Researcher: The target is ribonuclease P protein component 4 from Candidatus Woesearchaeota: MQIKGKRRHKRKPSKAVGNAKTLVSRLFSMADEANDRSLADRYVQIARKTAMKVKLKLDSCFKRRYCHNCHTYLRPSVNCRVRLRKNMVVYYCLDCKHFNRIGYKKKIQP

The starting antibody Fv, numbered sequentially along each chain, is: VH: EVQLVESGGGLVKPGGSLKLSCTASGFSFNYYSMSWVRQTPEKRLEWVAFISYNGRYKYYPDTVKGRFTISRDNAENTLYLQMSSLKSEDTAIYYCARRYGSGFDYWGLGTTLTVSS VL: DIQMTQSPSSLSASLGGRVTITCKASQDVDGDLAWYQHKPGKGPRLLIHYASQLLPGIPSRFSGSGSGRDYSFSISNLEPEDVATYYCLQHDYGFSFGAGTKLELK

Predicted structure:
Amino acid sequence: MQIKGKRRHKRKPSKAVGNAKTLVSRLFSMADEANDRSLADRYVQIARKTAMKVKLKLDSCFKRRYCHNCHTYLRPSVNCRVRLRKNMVVYYCLDCKHFNRIGYKKKIQP
Amino acid sequence: EVQLVESGGGLVKPGGSLKLSCTASGFSFNYYSMSWVRQTPEKRLEWVAFISYNGRYKYYPDTVKGRFTISRDNAENTLYLQMSSLKSEDTAIYYCARRYGSGFDYWGLGTTLTVSS
Amino acid sequence: DIQMTQSPSSLSASLGGRVTITCKASQDVDGDLAWYQHKPGKGPRLLIHYASQLLPGIPSRFSGSGSGRDYSFSISNLEPEDVATYYCLQHDYGFSFGAGTKLELK
């Protein structure tokens, strides 16, 4: 006799929030592929503005890709320095001298 | 091929002014932050000015702050250093340098400023 | 303001030999140190960044090491083209160069 799982009522995310998540992800992909830093920075600016309009909190994977002070797209071999500290990754923006600290949890090793 | 060509050096009396230029080619100029670095007659290297890739951030050591202004024209692939209130201590070879990571990976050949009465 | 104390101020060494140059920072710079070669009539050339990482195209006879405040640069198997002045550069807490080391052949 199999126990049938309950189907829970789930509230749908707003269409505006879903659309914003998709656009933000695409804009960060476009920033990564851009050959022009001004263009990459513009994509970051648009992504941030889009997220703020719908109060979308950016995932940490996007927060690591730009400086939180000057909002430039970060590329470790070009304009930022990356250091590991205890429970953090520190991205130092070499243009504006801001330390961008991103916390992380310890991974389980095999 | 990355090239940085400085120009505008010369002989200037104390208190004078001079503007240096650096023309960039062989790379996307507006992708990189830039600096001026000078070599004194004593063969010391001294950083003089920094400008971010978009011109938004500019930094100077105290020895030149208020007298020197770095600027860039990304449409013309050109870096500038406007120098005023020149002193004999400003006599040096001035290099244009491209920022790469924590250093400067390409430098020009330099242009010489002599400040003498 | 970070001060970089570079030693020695000059060196004389034989072809095929090995030399070592040191830089001591006035405070911990966490490996943010570069080494440059400078020849008369040319712009400085970046050899090593992040204390020990050679730039592409730099011969492996050049090496760097160190941490904290204390850093070393070595050239092994010296060649005539290595005659130059060498500088360390600290970045991030201000741009500070060492005073330079002039290398000559005996």

Modeller: The structures and binding effects here are all model predictions, so experiments might show something different.

Researcher: What happens with VH Y53->E and VL D92->E together?

Modeller: They are predicted to impair binding severely. In the reference, our best design so far, VH Y53 in CDR-H2 lies against target R37 and hydrogen-bonds to D41 and T72, while VL D92 in CDR-L3 forms a salt bridge with target R81. Glutamate near target D41 might be repelled, but the mutant has no reliable pose to check. Neither replacement stays.

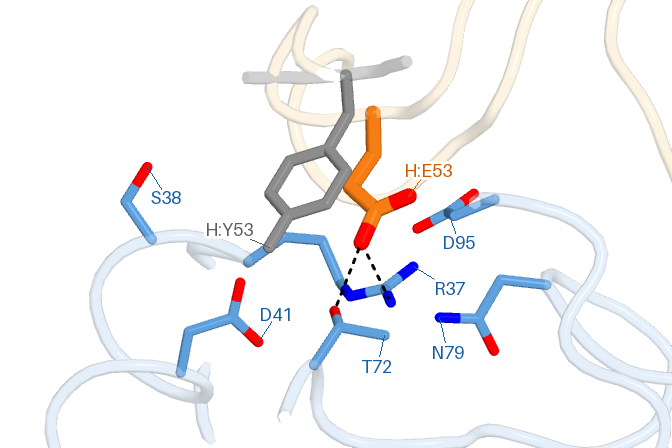
VH Y53->E near target R37, D41 and T72, with the old side chain gray, the new one orange and target residues blue. Each close-up shows one of several predicted models, with close polar atoms joined by dashes; the discussion ignores those that don't recur across predictions.

Researcher: And VL D32->N alone?

Modeller: That is predicted to be harmless, with no clear gain. This CDR-L1 aspartate pairs with target R81 and R83. Asparagine gives up the charge but still touches R81 and hydrogen-bonds to it, which may compensate. The reference is unchanged.

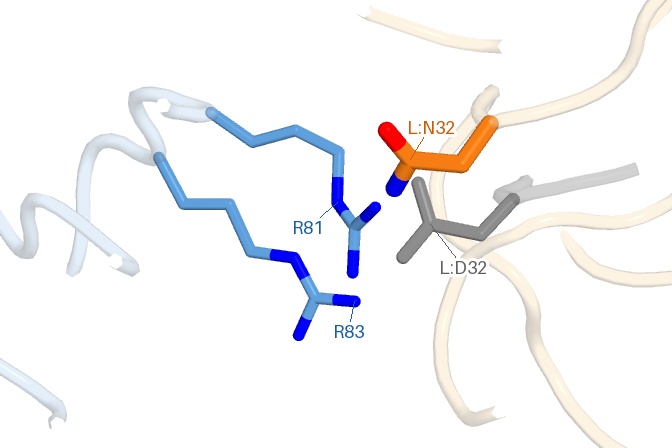
VL D32->N beside target R81 and R83.

Researcher: How about VH G101->P with VL Y50->L?

Modeller: This mutant is expected to be a stronger binder and becomes the reference. Glycine in CDR-H3 hardly reaches the target, whereas proline rests against its S77, V78, C80 and L94. The ring plausibly fills a partly nonpolar patch and stiffens the loop. VL position 50 in CDR-L2 only grazes the target with either residue, though the pairing leaves each replacement's share unknown.

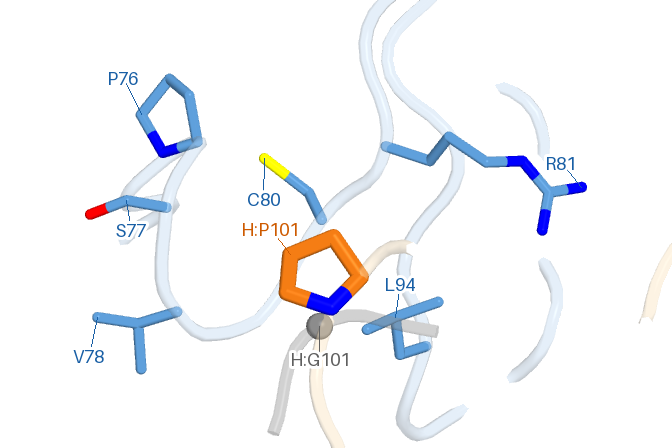
VH G101->P among target S77, V78, C80 and L94.

Researcher: What does VH S52->N do?

Modeller: It is predicted to improve binding and is carried forward. Serine in CDR-H2 simply touches target D95, while asparagine also hydrogen-bonds to it. The longer amide probably reaches the carboxylate better, outweighing the loss of VH F50's contact there.

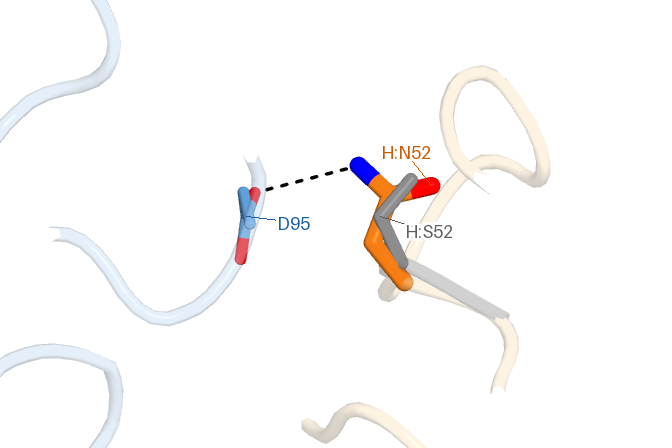
VH S52->N next to target D95.

Researcher: And VH S33->D plus VH Y57->E?

Modeller: The pair is predicted to be very harmful and is dropped. VH S33 in CDR-H1 skims target R37 and D95, and VH Y57 in CDR-H2 covers target C70, D95 and C96. No dependable pose emerges, but I suspect the cost lies in removing a ring and crowding acids around target D95.

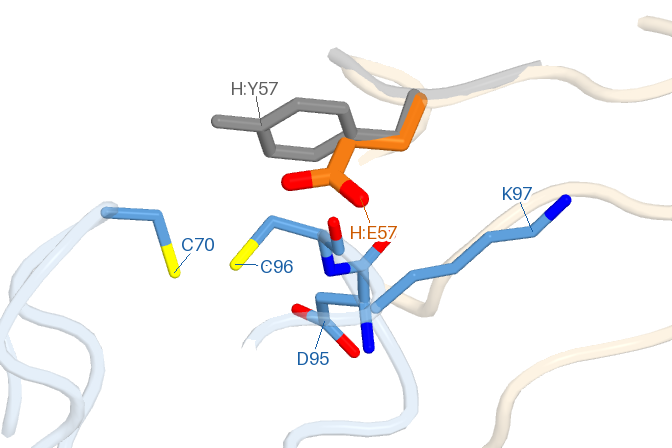
VH Y57->E laid onto the reference pose, near target C70, D95 and C96.

Researcher: What about VH Y31->V with VL D30->S?

Modeller: A far weaker binder is expected, so the reference stands. VH Y31 in CDR-H1 spreads across target N35, D36, R37, R75 and V78, hydrogen-bonding to R75. Valine keeps a backbone hydrogen bond to R37 but reaches only that residue and V78. In CDR-L1, serine loses VL D30's salt bridge to target R85 and backbone hydrogen bond to R83. Either loss could matter.

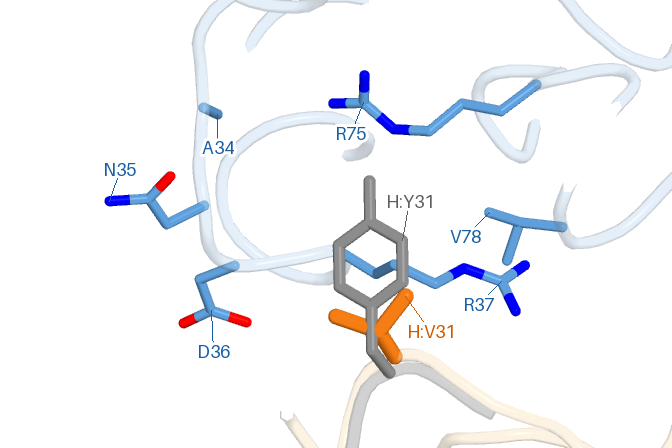
VH Y31->V beside target N35, D36, R37, R75 and V78.

Researcher: How do VH N52->Q and VH R56->K fare?

Modeller: Together they are predicted to impair binding greatly and are discarded. In CDR-H2, VH N52 hydrogen-bonds to target D95, and VH R56 to the backbone of target C70. Both replacements are conservative, yet they alter reach and bonding geometry. Without a trustworthy pose, I cannot say which is responsible.

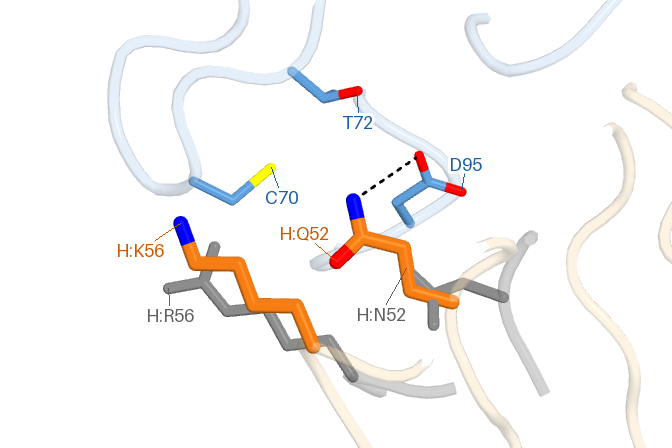
VH N52->Q and VH R56->K near target C70, T72 and D95.

Researcher: And VH Y31->F?

Modeller: This is predicted to be helpful, and it joins the reference. The ring still lies on target N35, D36, R37 and R75, and the backbone bond to R37 survives, although the hydrogen bond to R75 and the V78 contact go. The hydroxyl seems dispensable, but the contacts do not explain the gain.

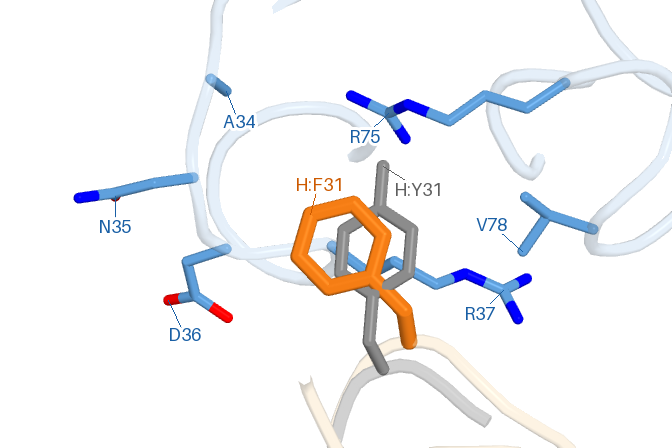
VH Y31->F against target N35, D36, R37 and R75.

Researcher: What if VH Y100->T is combined with VL D32->N?

Modeller: The combination is expected to be a stronger binder, and both replacements are kept. VH position 100 in CDR-H3 stays at the fringe of target S77 and L94. VL N32 trades salt bridges for packing on target R81 and a hydrogen bond to R83. Elsewhere, VH N30 bonds to the backbone of target R37, VH P101 meets target V78, and the VL H91 backbone bonds to target R81. The loops may settle better, but since VL D32->N was neutral in an earlier background, I cannot credit threonine alone.

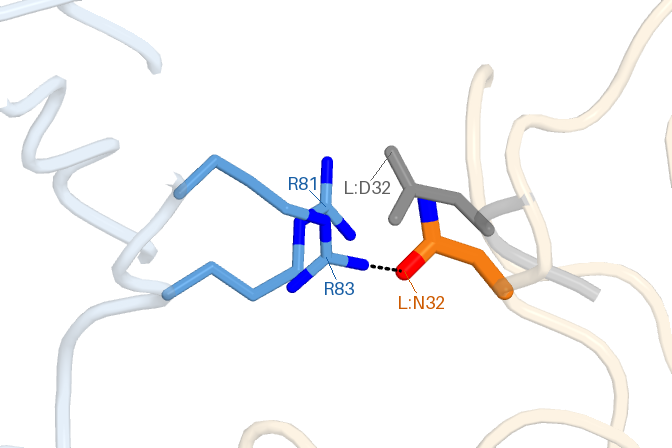
VL D32->N with target R81 and R83.

Researcher: What does the reversion VL L50->Y give?

Modeller: It is predicted to impair binding, so leucine stays. Leucine brushes target R83 and tyrosine brushes R81, which explains little. VL D92 gains a salt bridge to target R83, while VH N30 loses its bond to target R37, so the larger ring may act indirectly.

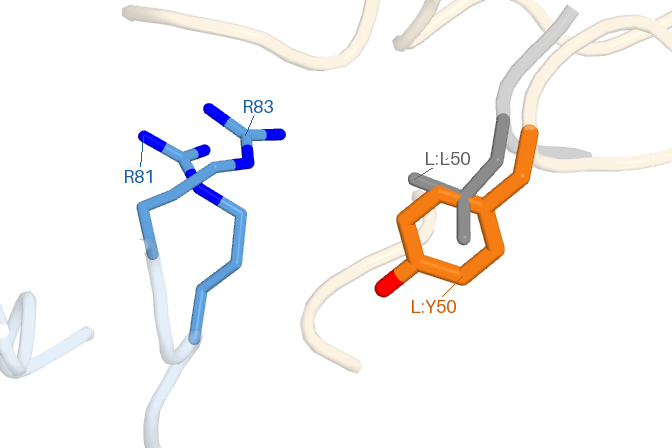
VL L50->Y near target R81 and R83.

Researcher: And VH Y32->V with VL D92->Y?

Modeller: This mutant is expected to be a weaker binder and is set aside. VH Y32 in CDR-H1 leans on target V78, which valine scarcely reaches. VL Y92 exchanges the salt bridge with target R81 for a backbone hydrogen bond and contact with target F99. That new packing apparently does not offset the losses.

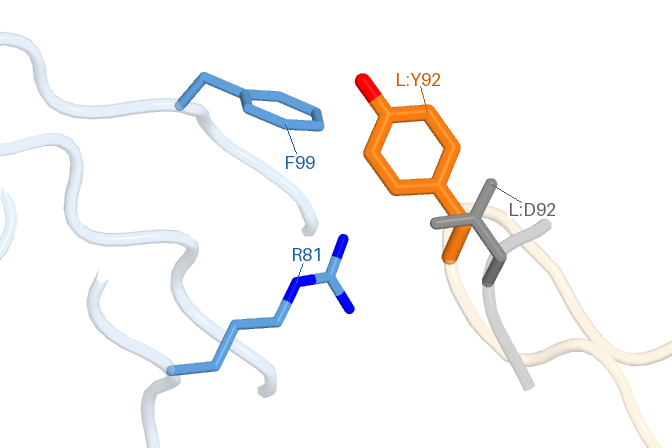
VL D92->Y beside target R81 and F99.

Researcher: How about VL H91->D?

Modeller: It is predicted to leave binding about the same and is not adopted. This CDR-L3 position keeps its backbone bond to target R81 and gains a salt bridge there, but VL D92 loses its own. The acids seem merely to swap roles.

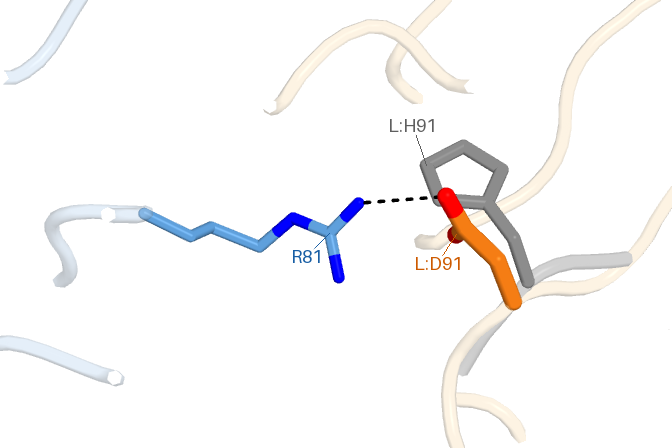
VL H91->D next to target R81.

Researcher: And VH F31->L?

Modeller: Leucine is predicted to be very harmful, so phenylalanine remains. The mutant holds on to target D36 and R37 but loses N35 and R75. Since tyrosine also spans this patch and valine does not, a broad, flat ring probably matters more than hydrophobicity alone.

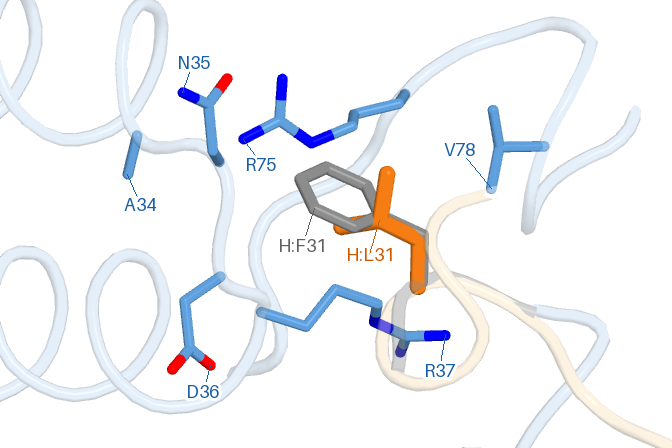
VH F31->L near target N35, D36, R37 and R75.

Researcher: What about VL H91->Y with VL D92->S?

Modeller: These are predicted to be harmless but no improvement, and the reference holds. The backbone bond and salt bridge to target R81 both vanish, leaving only glancing contact. That suggests these CDR-L3 interactions contribute little overall.

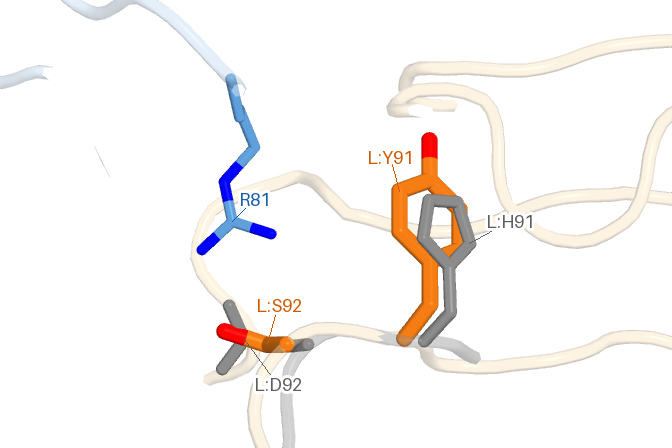
VL H91->Y and VL D92->S around target R81.

Researcher: What does VH Y53->V do?

Modeller: It is predicted to impair binding sharply and is rejected. Tyrosine lies along target R37 and S38 and hydrogen-bonds to D41, while valine touches only R37. Like the earlier glutamate, it lacks the ring and hydroxyl that seem to suit this helix.

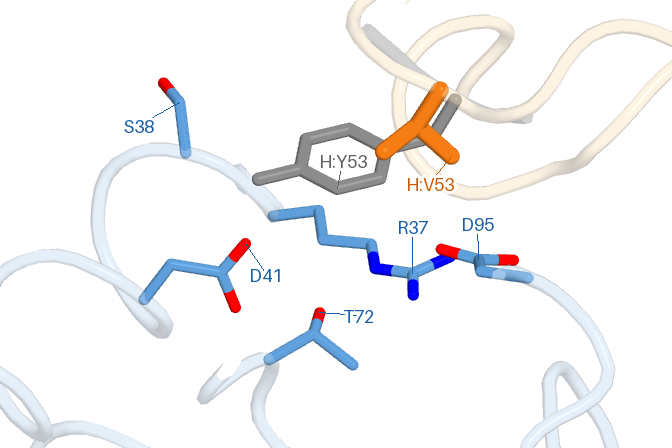
VH Y53->V by target R37, S38 and D41.

Researcher: And VH Y32->T?

Modeller: A weaker binder is expected, so tyrosine stays. Threonine loses target V78 and finds no lasting contact, and VH N30's bond to target R37 disappears. As with valine, the side chain is probably too short.

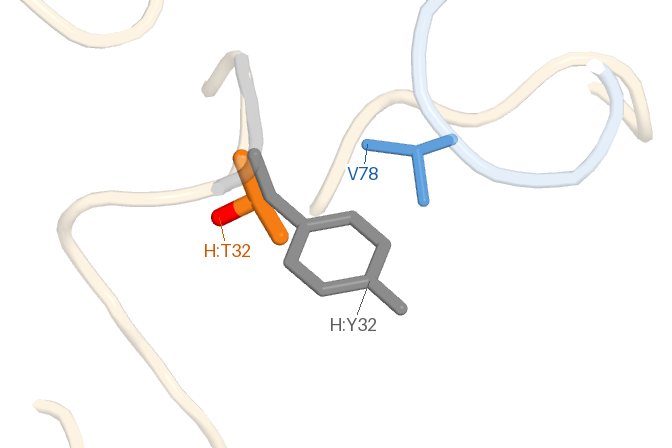
VH Y32->T near target V78.

Researcher: Which design is best overall?

Modeller: The one carrying VH Y31->F, S52->N, Y100->T and G101->P with VL D32->N and Y50->L. It is expected to be a far stronger binder than the start, with a confidently modelled interface: VH: EVQLVESGGGLVKPGGSLKLSCTASGFSFNFYSMSWVRQTPEKRLEWVAFINYNGRYKYYPDTVKGRFTISRDNAENTLYLQMSSLKSEDTAIYYCARRTPSGFDYWGLGTTLTVSS VL: DIQMTQSPSSLSASLGGRVTITCKASQDVDGNLAWYQHKPGKGPRLLIHLASQLLPGIPSRFSGSGSGRDYSFSISNLEPEDVATYYCLQHDYGFSFGAGTKLELK

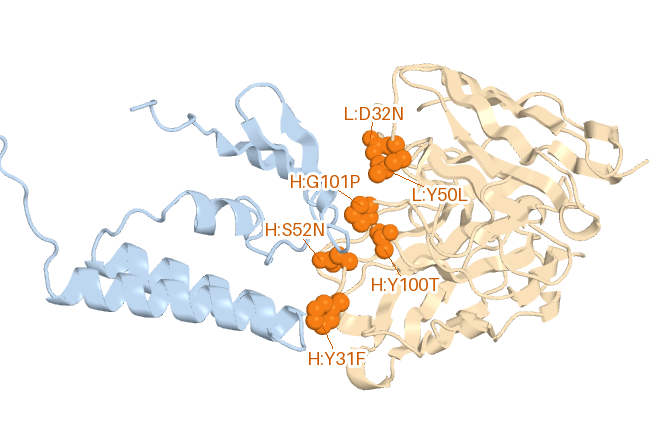
The final complex, with the target pale blue, the binder pale orange and side chains that differ from the start as orange spheres.

Researcher: What does this target want from a binder?

Modeller: The predictions favor aromatic rings on VH: phenylalanine at 31 across target N35, D36, R37 and R75, tyrosine at 32 on target V78, and tyrosine at 53 reaching target D41. They also favor asparagine at VH 52 for target D95. VH P101 near target L94, and VH R56 and Y57 on target C70, look worth keeping, though they were changed only in pairs.

VL faces target R81, R83 and R85 and appears more tolerant. Leucine is preferred to tyrosine at VL 50, and the acid at VL 30 may matter, but charge at VL 32, 91 or 92 shows no clear predicted benefit. Avoid trading the VH rings for smaller side chains, and be wary of adding acids near target D41 or D95.